Nanobody mutants against a bacterial GIY-YIG domain-containing protein

The target is a bacterial GIY-YIG domain-containing protein: MGGNINWSVYIIEASDHSYYTGITTDVERRFEQHKSGPLGAKFFNGRTPLKVIYREDGHTRSTASKREIEIKKLTRLQKKAFLASHAGD

The starting nanobody, numbered sequentially along its chain, is: DVQLVESGGGLVQAGGSLRLSCAASGFTFRFYSMYWGRQAPGKGREWVSGISMSSGLTAYASSVKGRFTISRDNAKNTLYLQMNNLKPEDTALYYCARGRSLAGPPKYWGQGTQVTVSS

Structure prediction before any mutation:
Amino acid sequence: MGGNINWSVYIIEASDHSYYTGITTDVERRFEQHKSGPLGAKFFNGRTPLKVIYREDGHTRSTASKREIEIKKLTRLQKKAFLASHAGD
Amino acid sequence: DVQLVESGGGLVQAGGSLRLSCAASGFTFRFYSMYWGRQAPGKGREWVSGISMSSGLTAYASSVKGRFTISRDNAKNTLYLQMNNLKPEDTALYYCARGRSLAGPPKYWGQGTQVTVSS
Repeated sequence: MGGNINWSVYIIEASDHSYYTGITTDVERRFEQHKSGPLGAKFFNGRTPLKVIYREDGHTRSTASKREIEIKKLTRLQKKAFLASHAGD
Repeated sequence: DVQLVESGGGLVQAGGSLRLSCAASGFTFRFYSMYWGRQAPGKGREWVSGISMSSGLTAYASSVKGRFTISRDNAKNTLYLQMNNLKPEDTALYYCARGRSLAGPPKYWGQGTQVTVSS
């Protein structure tokens, strides 16, 4: 049985040009949570989320979680190359 | 330019097997999830199977689970679909696609390779 396909994988560029990878059912709401209020990830303590620079919609929770792990295994240089490759999407 | 060129289709008896290949160029293949879709005459496109860049994450349409196996060789920039125990309802134009995820509407797809399964 497939689960709901309303999960997304996303990457945020932060103010120090670092990259944050996460999953959520609502990318816009999650971005605002990271930007302000008590529900953001601790990664953004001392960093401002600038924008969502990558997203993949249509995941189940299971596939989003696995994809998040896969993306997090990329080094910073590999992640930068990955993002540059996808920039036209 | 992104190019996806499918091959390996043909005419096969029911119960038979085929292996499809998709040669990719014009992009960094290892960074993309890839999938196979198919389109039977008079029907819309149907997602068949997808694979992540690490090959460790695969997914299949229920109609092909246990019969089809998706794989990739990132060194050869090639996507594969092993199709076993083929049925007449598998008759379709098969195309590979580059997607954002394992499924969903593709921006880029190939011209396709015809698979015809006779009873």

Structures and outcomes alike are computed rather than measured, with each edit judged by the score a structure predictor gives the interface.

1. What does M53Y in CDR2 do? The mutant is far inferior by the score to the starting design, which serves as the reference until a mutant surpasses it. The binder's M53 lies against target residues E70, L74 and F82, whereas the tyrosine mutant cannot be placed on the target with confidence. A flexible methionine probably fits this largely hydrophobic patch in a way that a broad, rigid ring cannot.

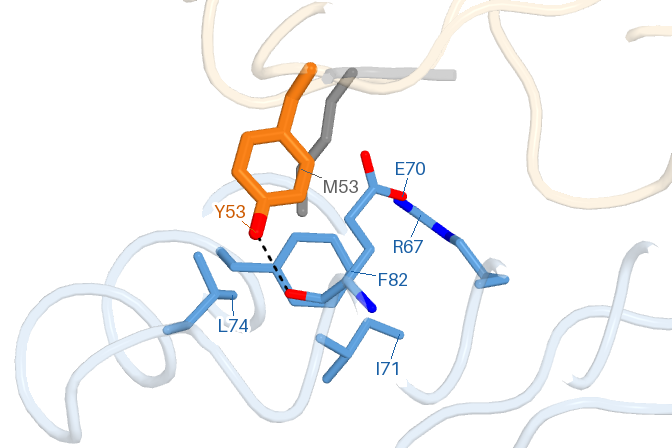
M53Y is shown with the old side chain in gray, the new one in orange and target residues R67, E70, I71, L74 and F82 in blue. Throughout, dashed lines are the polar contacts of just the one model drawn; a bond that most other predictions lack is treated as absent in the text.

2. How does R100S in CDR3 fare? By the score, it is far inferior to the reference. The binder's arginine rests on target E56, and with serine the prediction settles on no reliable arrangement. Serine gives up both length and positive charge, either of which may matter beside a glutamate.

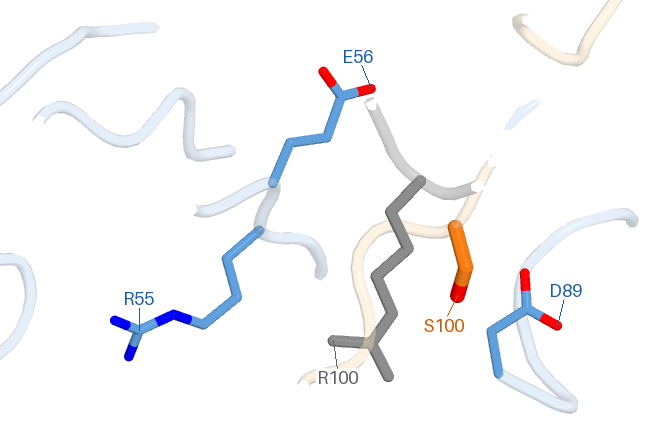
R100S is overlaid on the reference pose, with target residues R55, E56 and D89.

3. What happens with M53N? This mutant is far inferior by the score. The methionine's contacts with target E70, L74 and F82 give way to an uncertain complex. Asparagine is shorter and polar, a poor partner for leucine and phenylalanine. Taken with the tyrosine result, this suggests that the position needs both hydrophobic character and a suitable shape.

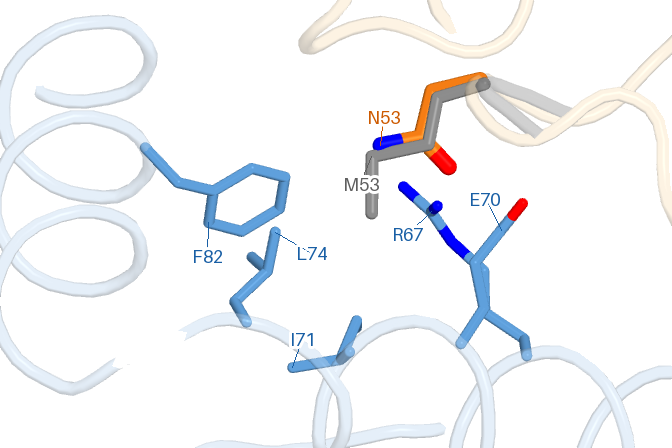
M53N is laid onto the reference pose near target residues E70, I71, L74 and F82.

4. What is the effect of R100W? The score marks it as far inferior to the reference. Arginine reaches target E56, but the tryptophan mutant has no dependable pose from which to read contacts. Since neither a small polar residue nor a large aromatic one stands in for arginine, its charge and flexible reach seem more important than bulk.

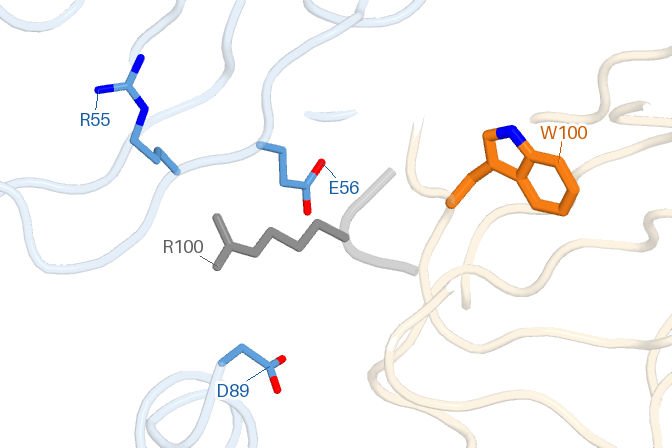
R100W appears on the reference pose alongside target residues R55, E56 and D89.

5. Does S54N in CDR2 make a difference? It is about level with the reference by the score and is not kept. The binder's S54 hydrogen-bonds to target E70 through both backbone and side chain, while asparagine only leans against that glutamate. The contacts do not explain why losing these bonds costs so little.

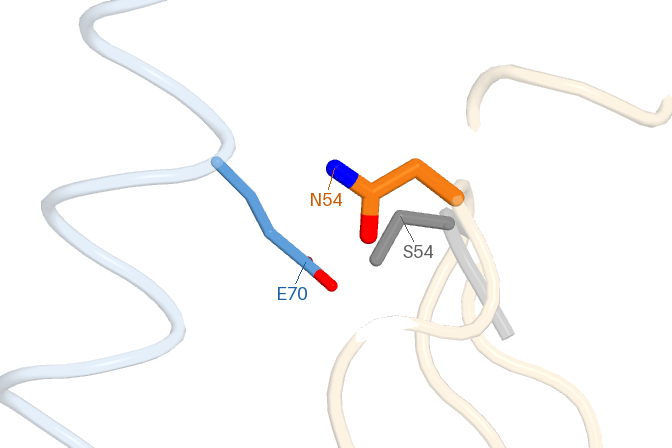
S54N is shown beside target residue E70.

6. Where does L102R in CDR3 leave the design? It ends up far inferior by the score. The binder's leucine has no lasting contact with the target, yet putting arginine there leaves the whole placement in doubt. No lost contact accounts for this, though a hydrophobic residue may help the loop hold its shape.

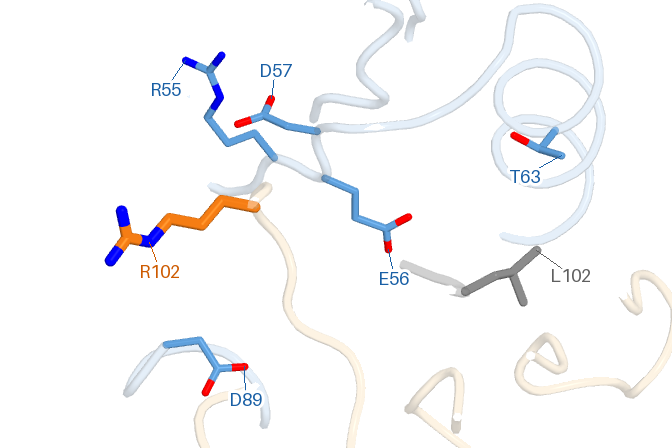
L102R is superimposed on the reference pose, with target residues R55, E56, D57, T63 and D89.

7. How does K107Y in CDR3 compare? The mutant is inferior to the reference by the score. The binder's lysine donates a hydrogen bond to the backbone of target G88, and the tyrosine version yields no trustworthy pose. A flexible, positive side chain plausibly suits this end of the target, where the acidic D89 comes next.

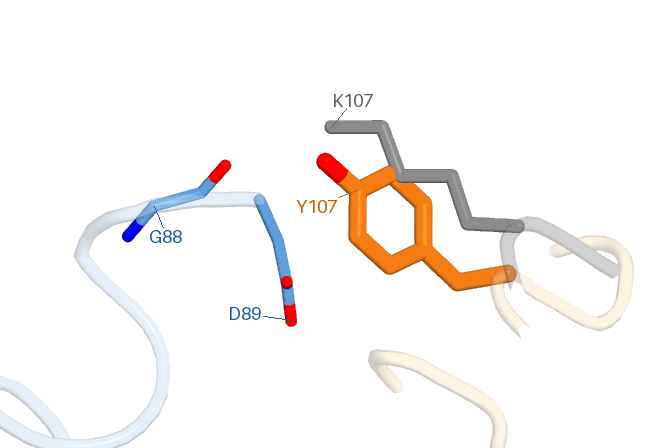
K107Y is laid onto the reference pose beside target residues G88 and D89.

8. What comes of S33G in CDR1? The result is far inferior by the score. The binder's serine only grazes target R67, but with glycine the predicted docking becomes unreliable. So faint a contact hardly explains the drop. Glycine allows more backbone motion and may loosen a loop whose F31 and Y32 lie against the target.

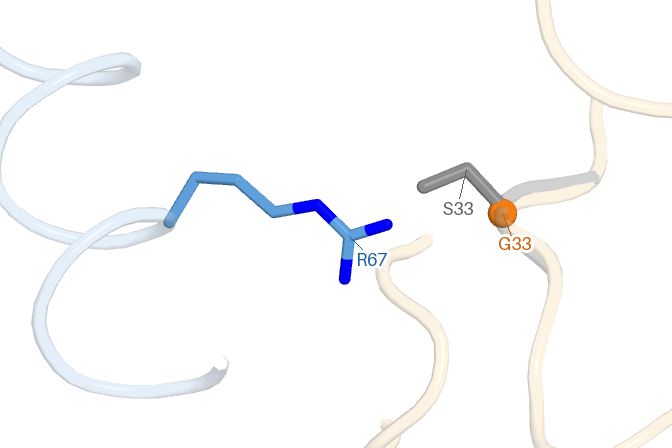
S33G is overlaid on the reference pose near target residue R67.

9. What does L102I do? It is superior by the score, and this mutant becomes the reference. Where leucine has no consistent target partner, isoleucine brushes target H59, and the binder's neighboring S101 gains contact with target E56. Isoleucine keeps the hydrophobic character that arginine lacks, and its branch near the backbone may set CDR3 in a more favorable shape.

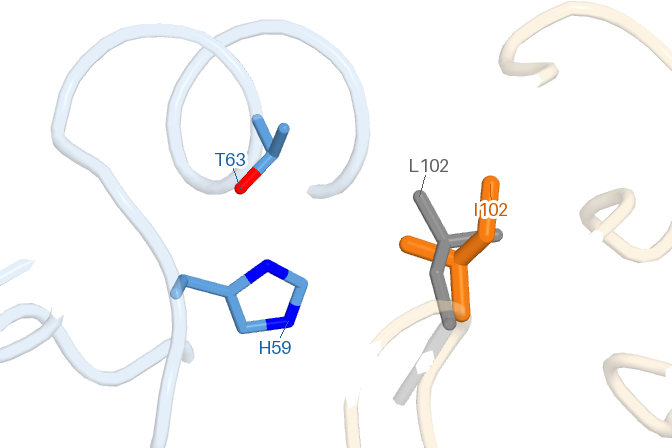
L102I is shown with target residues H59 and T63.

10. How does the design respond to S55K in CDR2? By the score it is inferior, so serine stays. The binder's S55 makes glancing contact with target E70, and lysine finds no stable partner at all. A nearby glutamate evidently does not guarantee a salt bridge, and this small change in contacts leaves the decline largely unexplained.

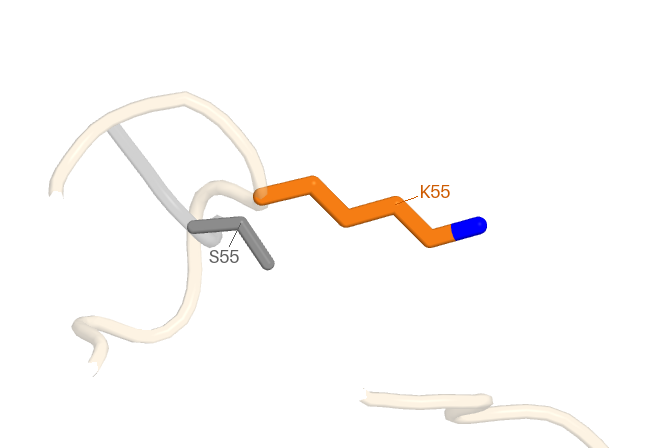
S55K is shown with no target residue close enough to be drawn.

11. What follows from G56S in CDR2? The mutant is superior by the score and becomes the reference, carrying L102I with it. Glycine makes no regular contact here, whereas serine hydrogen-bonds to target E70, joining the binder's S52 and S54 around that residue. A backbone hydrogen bond from binder F31 to target H86 disappears, but the added bond to the glutamate appears to outweigh it.

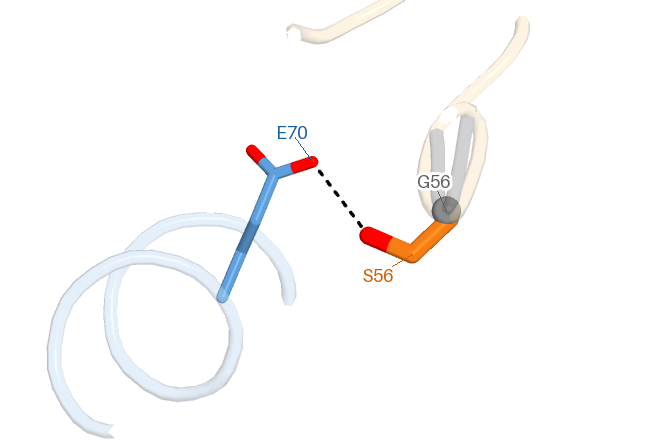
G56S is shown next to target residue E70.

12. How does A103F in CDR3 turn out? It is far superior by the score, and the edit joins L102I and G56S in the reference. Alanine has no sustained target contact, while the phenyl ring settles against target T63. The binder's R100 also gains a hydrogen bond to the backbone of target R55, and its K107 gains one to the backbone of target G88 and a salt bridge with target D89. By covering the threonine, the ring may anchor CDR3 so that its charged residues are better placed.

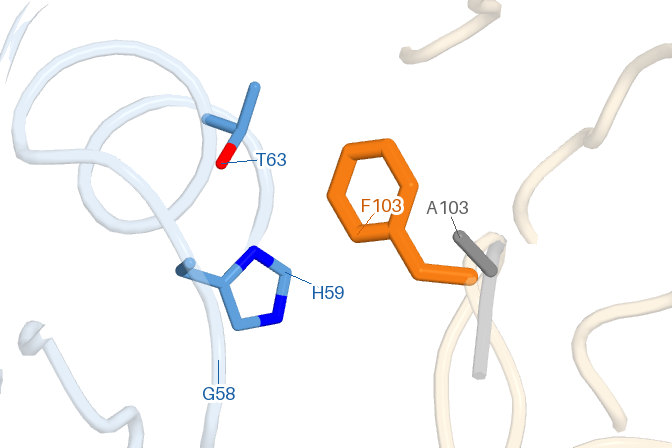
A103F is shown with target residues G58, H59 and T63.

13. What changes with S52T in CDR2? The score rates this mutant inferior to the reference. Threonine keeps the serine's hydrogen bond to target E70, but binder S101 parts from target E56, and binder K107 loses its bonds to target G88 and D89. The extra methyl group may disturb the fit enough to be felt in CDR3.

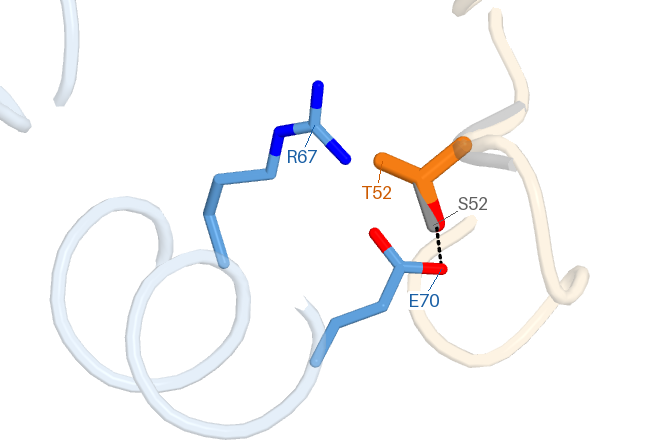
S52T appears with target residues R67 and E70.

14. Does L57V in CDR2 alter the standing? The mutant and the reference are roughly tied by the score, and leucine is retained. Leucine lies against target T63 and K66. Valine meets both and adds target R67, while binder M53 loses its backbone hydrogen bond to target E70. The gain and loss may offset each other, and either aliphatic residue seems to suit this helix face.

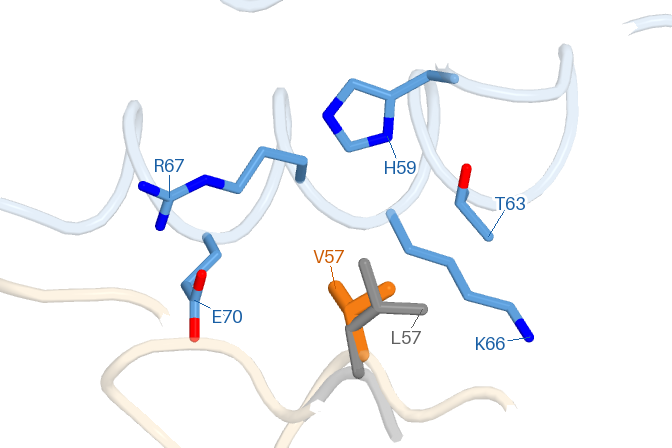
L57V is shown among target residues H59, T63, K66, R67 and E70.

15. What is the result of S101K in CDR3? It is far inferior by the score. Lysine touches target E56 as serine does, but forms no salt bridge, and the binder shifts on the target. Its R100 leaves target E56 for H86, its Y32 loses a hydrogen bond to target S85, and its M53 loses the backbone bond to target E70. The long side chain probably cannot fit without displacing its neighbors, however suitable its charge looks.

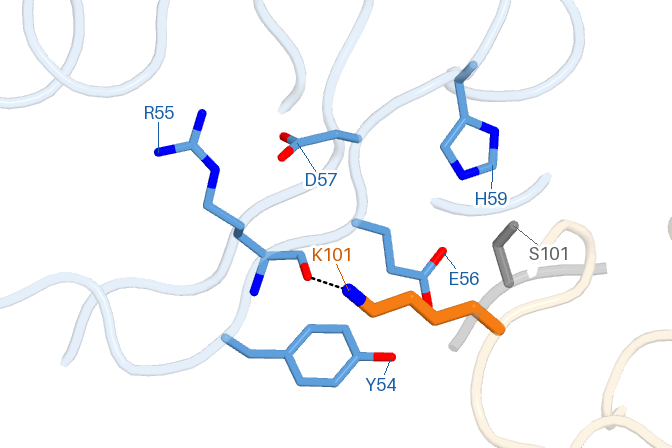
S101K is shown with target residues Y54, R55, E56, D57 and H59.

16. How does F103H measure up? It proves inferior to the reference by the score. Phenylalanine sits against target T63, whereas histidine only skims target G58. Binder R100 gains a hydrogen bond to the backbone of target H86, but binder S101 loses contact with target E56 and binder K107 loses its salt bridge to target D89. Together with the alanine comparison, this suggests that a large nonpolar ring serves better than a smaller or more polar group.

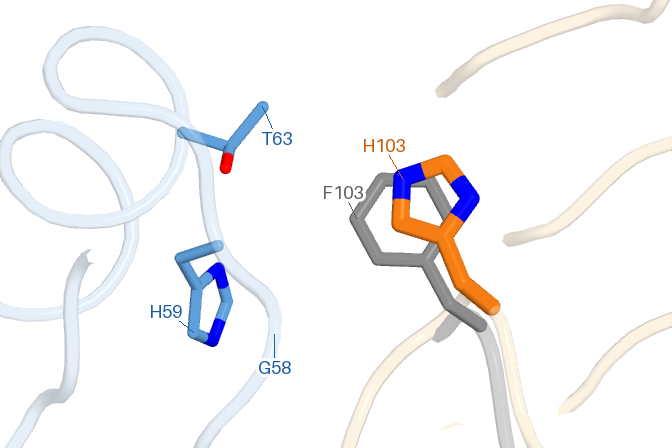
F103H is shown near target residues G58, H59 and T63.

17. What does T58I in CDR2 bring? It is essentially even with the reference by the score and is not carried forward. Neither threonine nor isoleucine keeps in touch with the target, which probably explains the tolerance. Binder R100 loses its hydrogen bond to the backbone of target R55 at no evident cost.

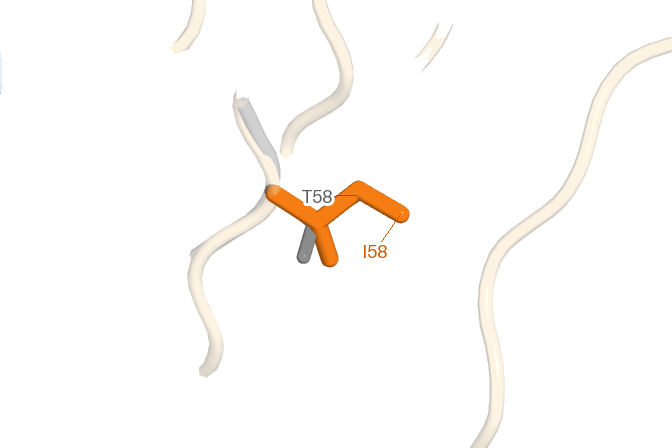
T58I is shown without target residues, as none lies close enough to be drawn.

The best design overall is mutant 12, which combines L102I, G56S and A103F. It is far superior to the start by the score, and its interface is predicted with confidence. Its sequence is: DVQLVESGGGLVQAGGSLRLSCAASGFTFRFYSMYWGRQAPGKGREWVSGISMSSSLTAYASSVKGRFTISRDNAKNTLYLQMNNLKPEDTALYYCARGRSIFGPPKYWGQGTQVTVSS

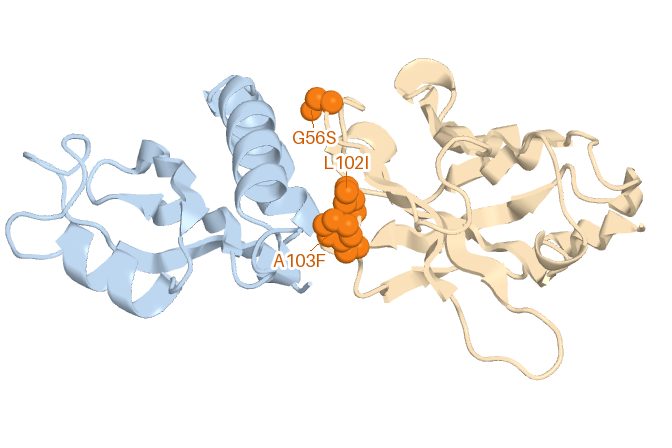
The whole final complex is shown with the target in pale blue, the binder in pale orange and the side chains changed by L102I, G56S and A103F as orange spheres.

What does this target want from a binder? In CDR2, the predictions favor small hydrogen-bond donors around target E70, supplied by S52, S54 and S56, although asparagine is tolerated at binder position 54. They favor a flexible, hydrophobic M53 against target I71, L74 and F82, and leucine or valine at binder position 57 against target T63 and K66. In CDR1, the aromatic F31 meets target A81 and F82, and Y32 meets target S85 and H86, though no mutant tests either binder position.

In CDR3, the predictions favor positive side chains facing the target's acidic residues, with R100 at target E56 and both K107 and the untested R98 at target D89. Within that loop they prefer a small S101, a branched hydrophobic I102 and a nonpolar ring, F103, on target T63.

The changes that the predictions disfavor in the binder are tyrosine or asparagine at 53, glycine at 33, threonine at 52, histidine at 103, and the uncharged replacements tried for R100 and K107. Added positive charge at binder positions 55, 101 or 102 is also expected to weaken binding, so an acidic target residue nearby is not reason enough to introduce lysine or arginine.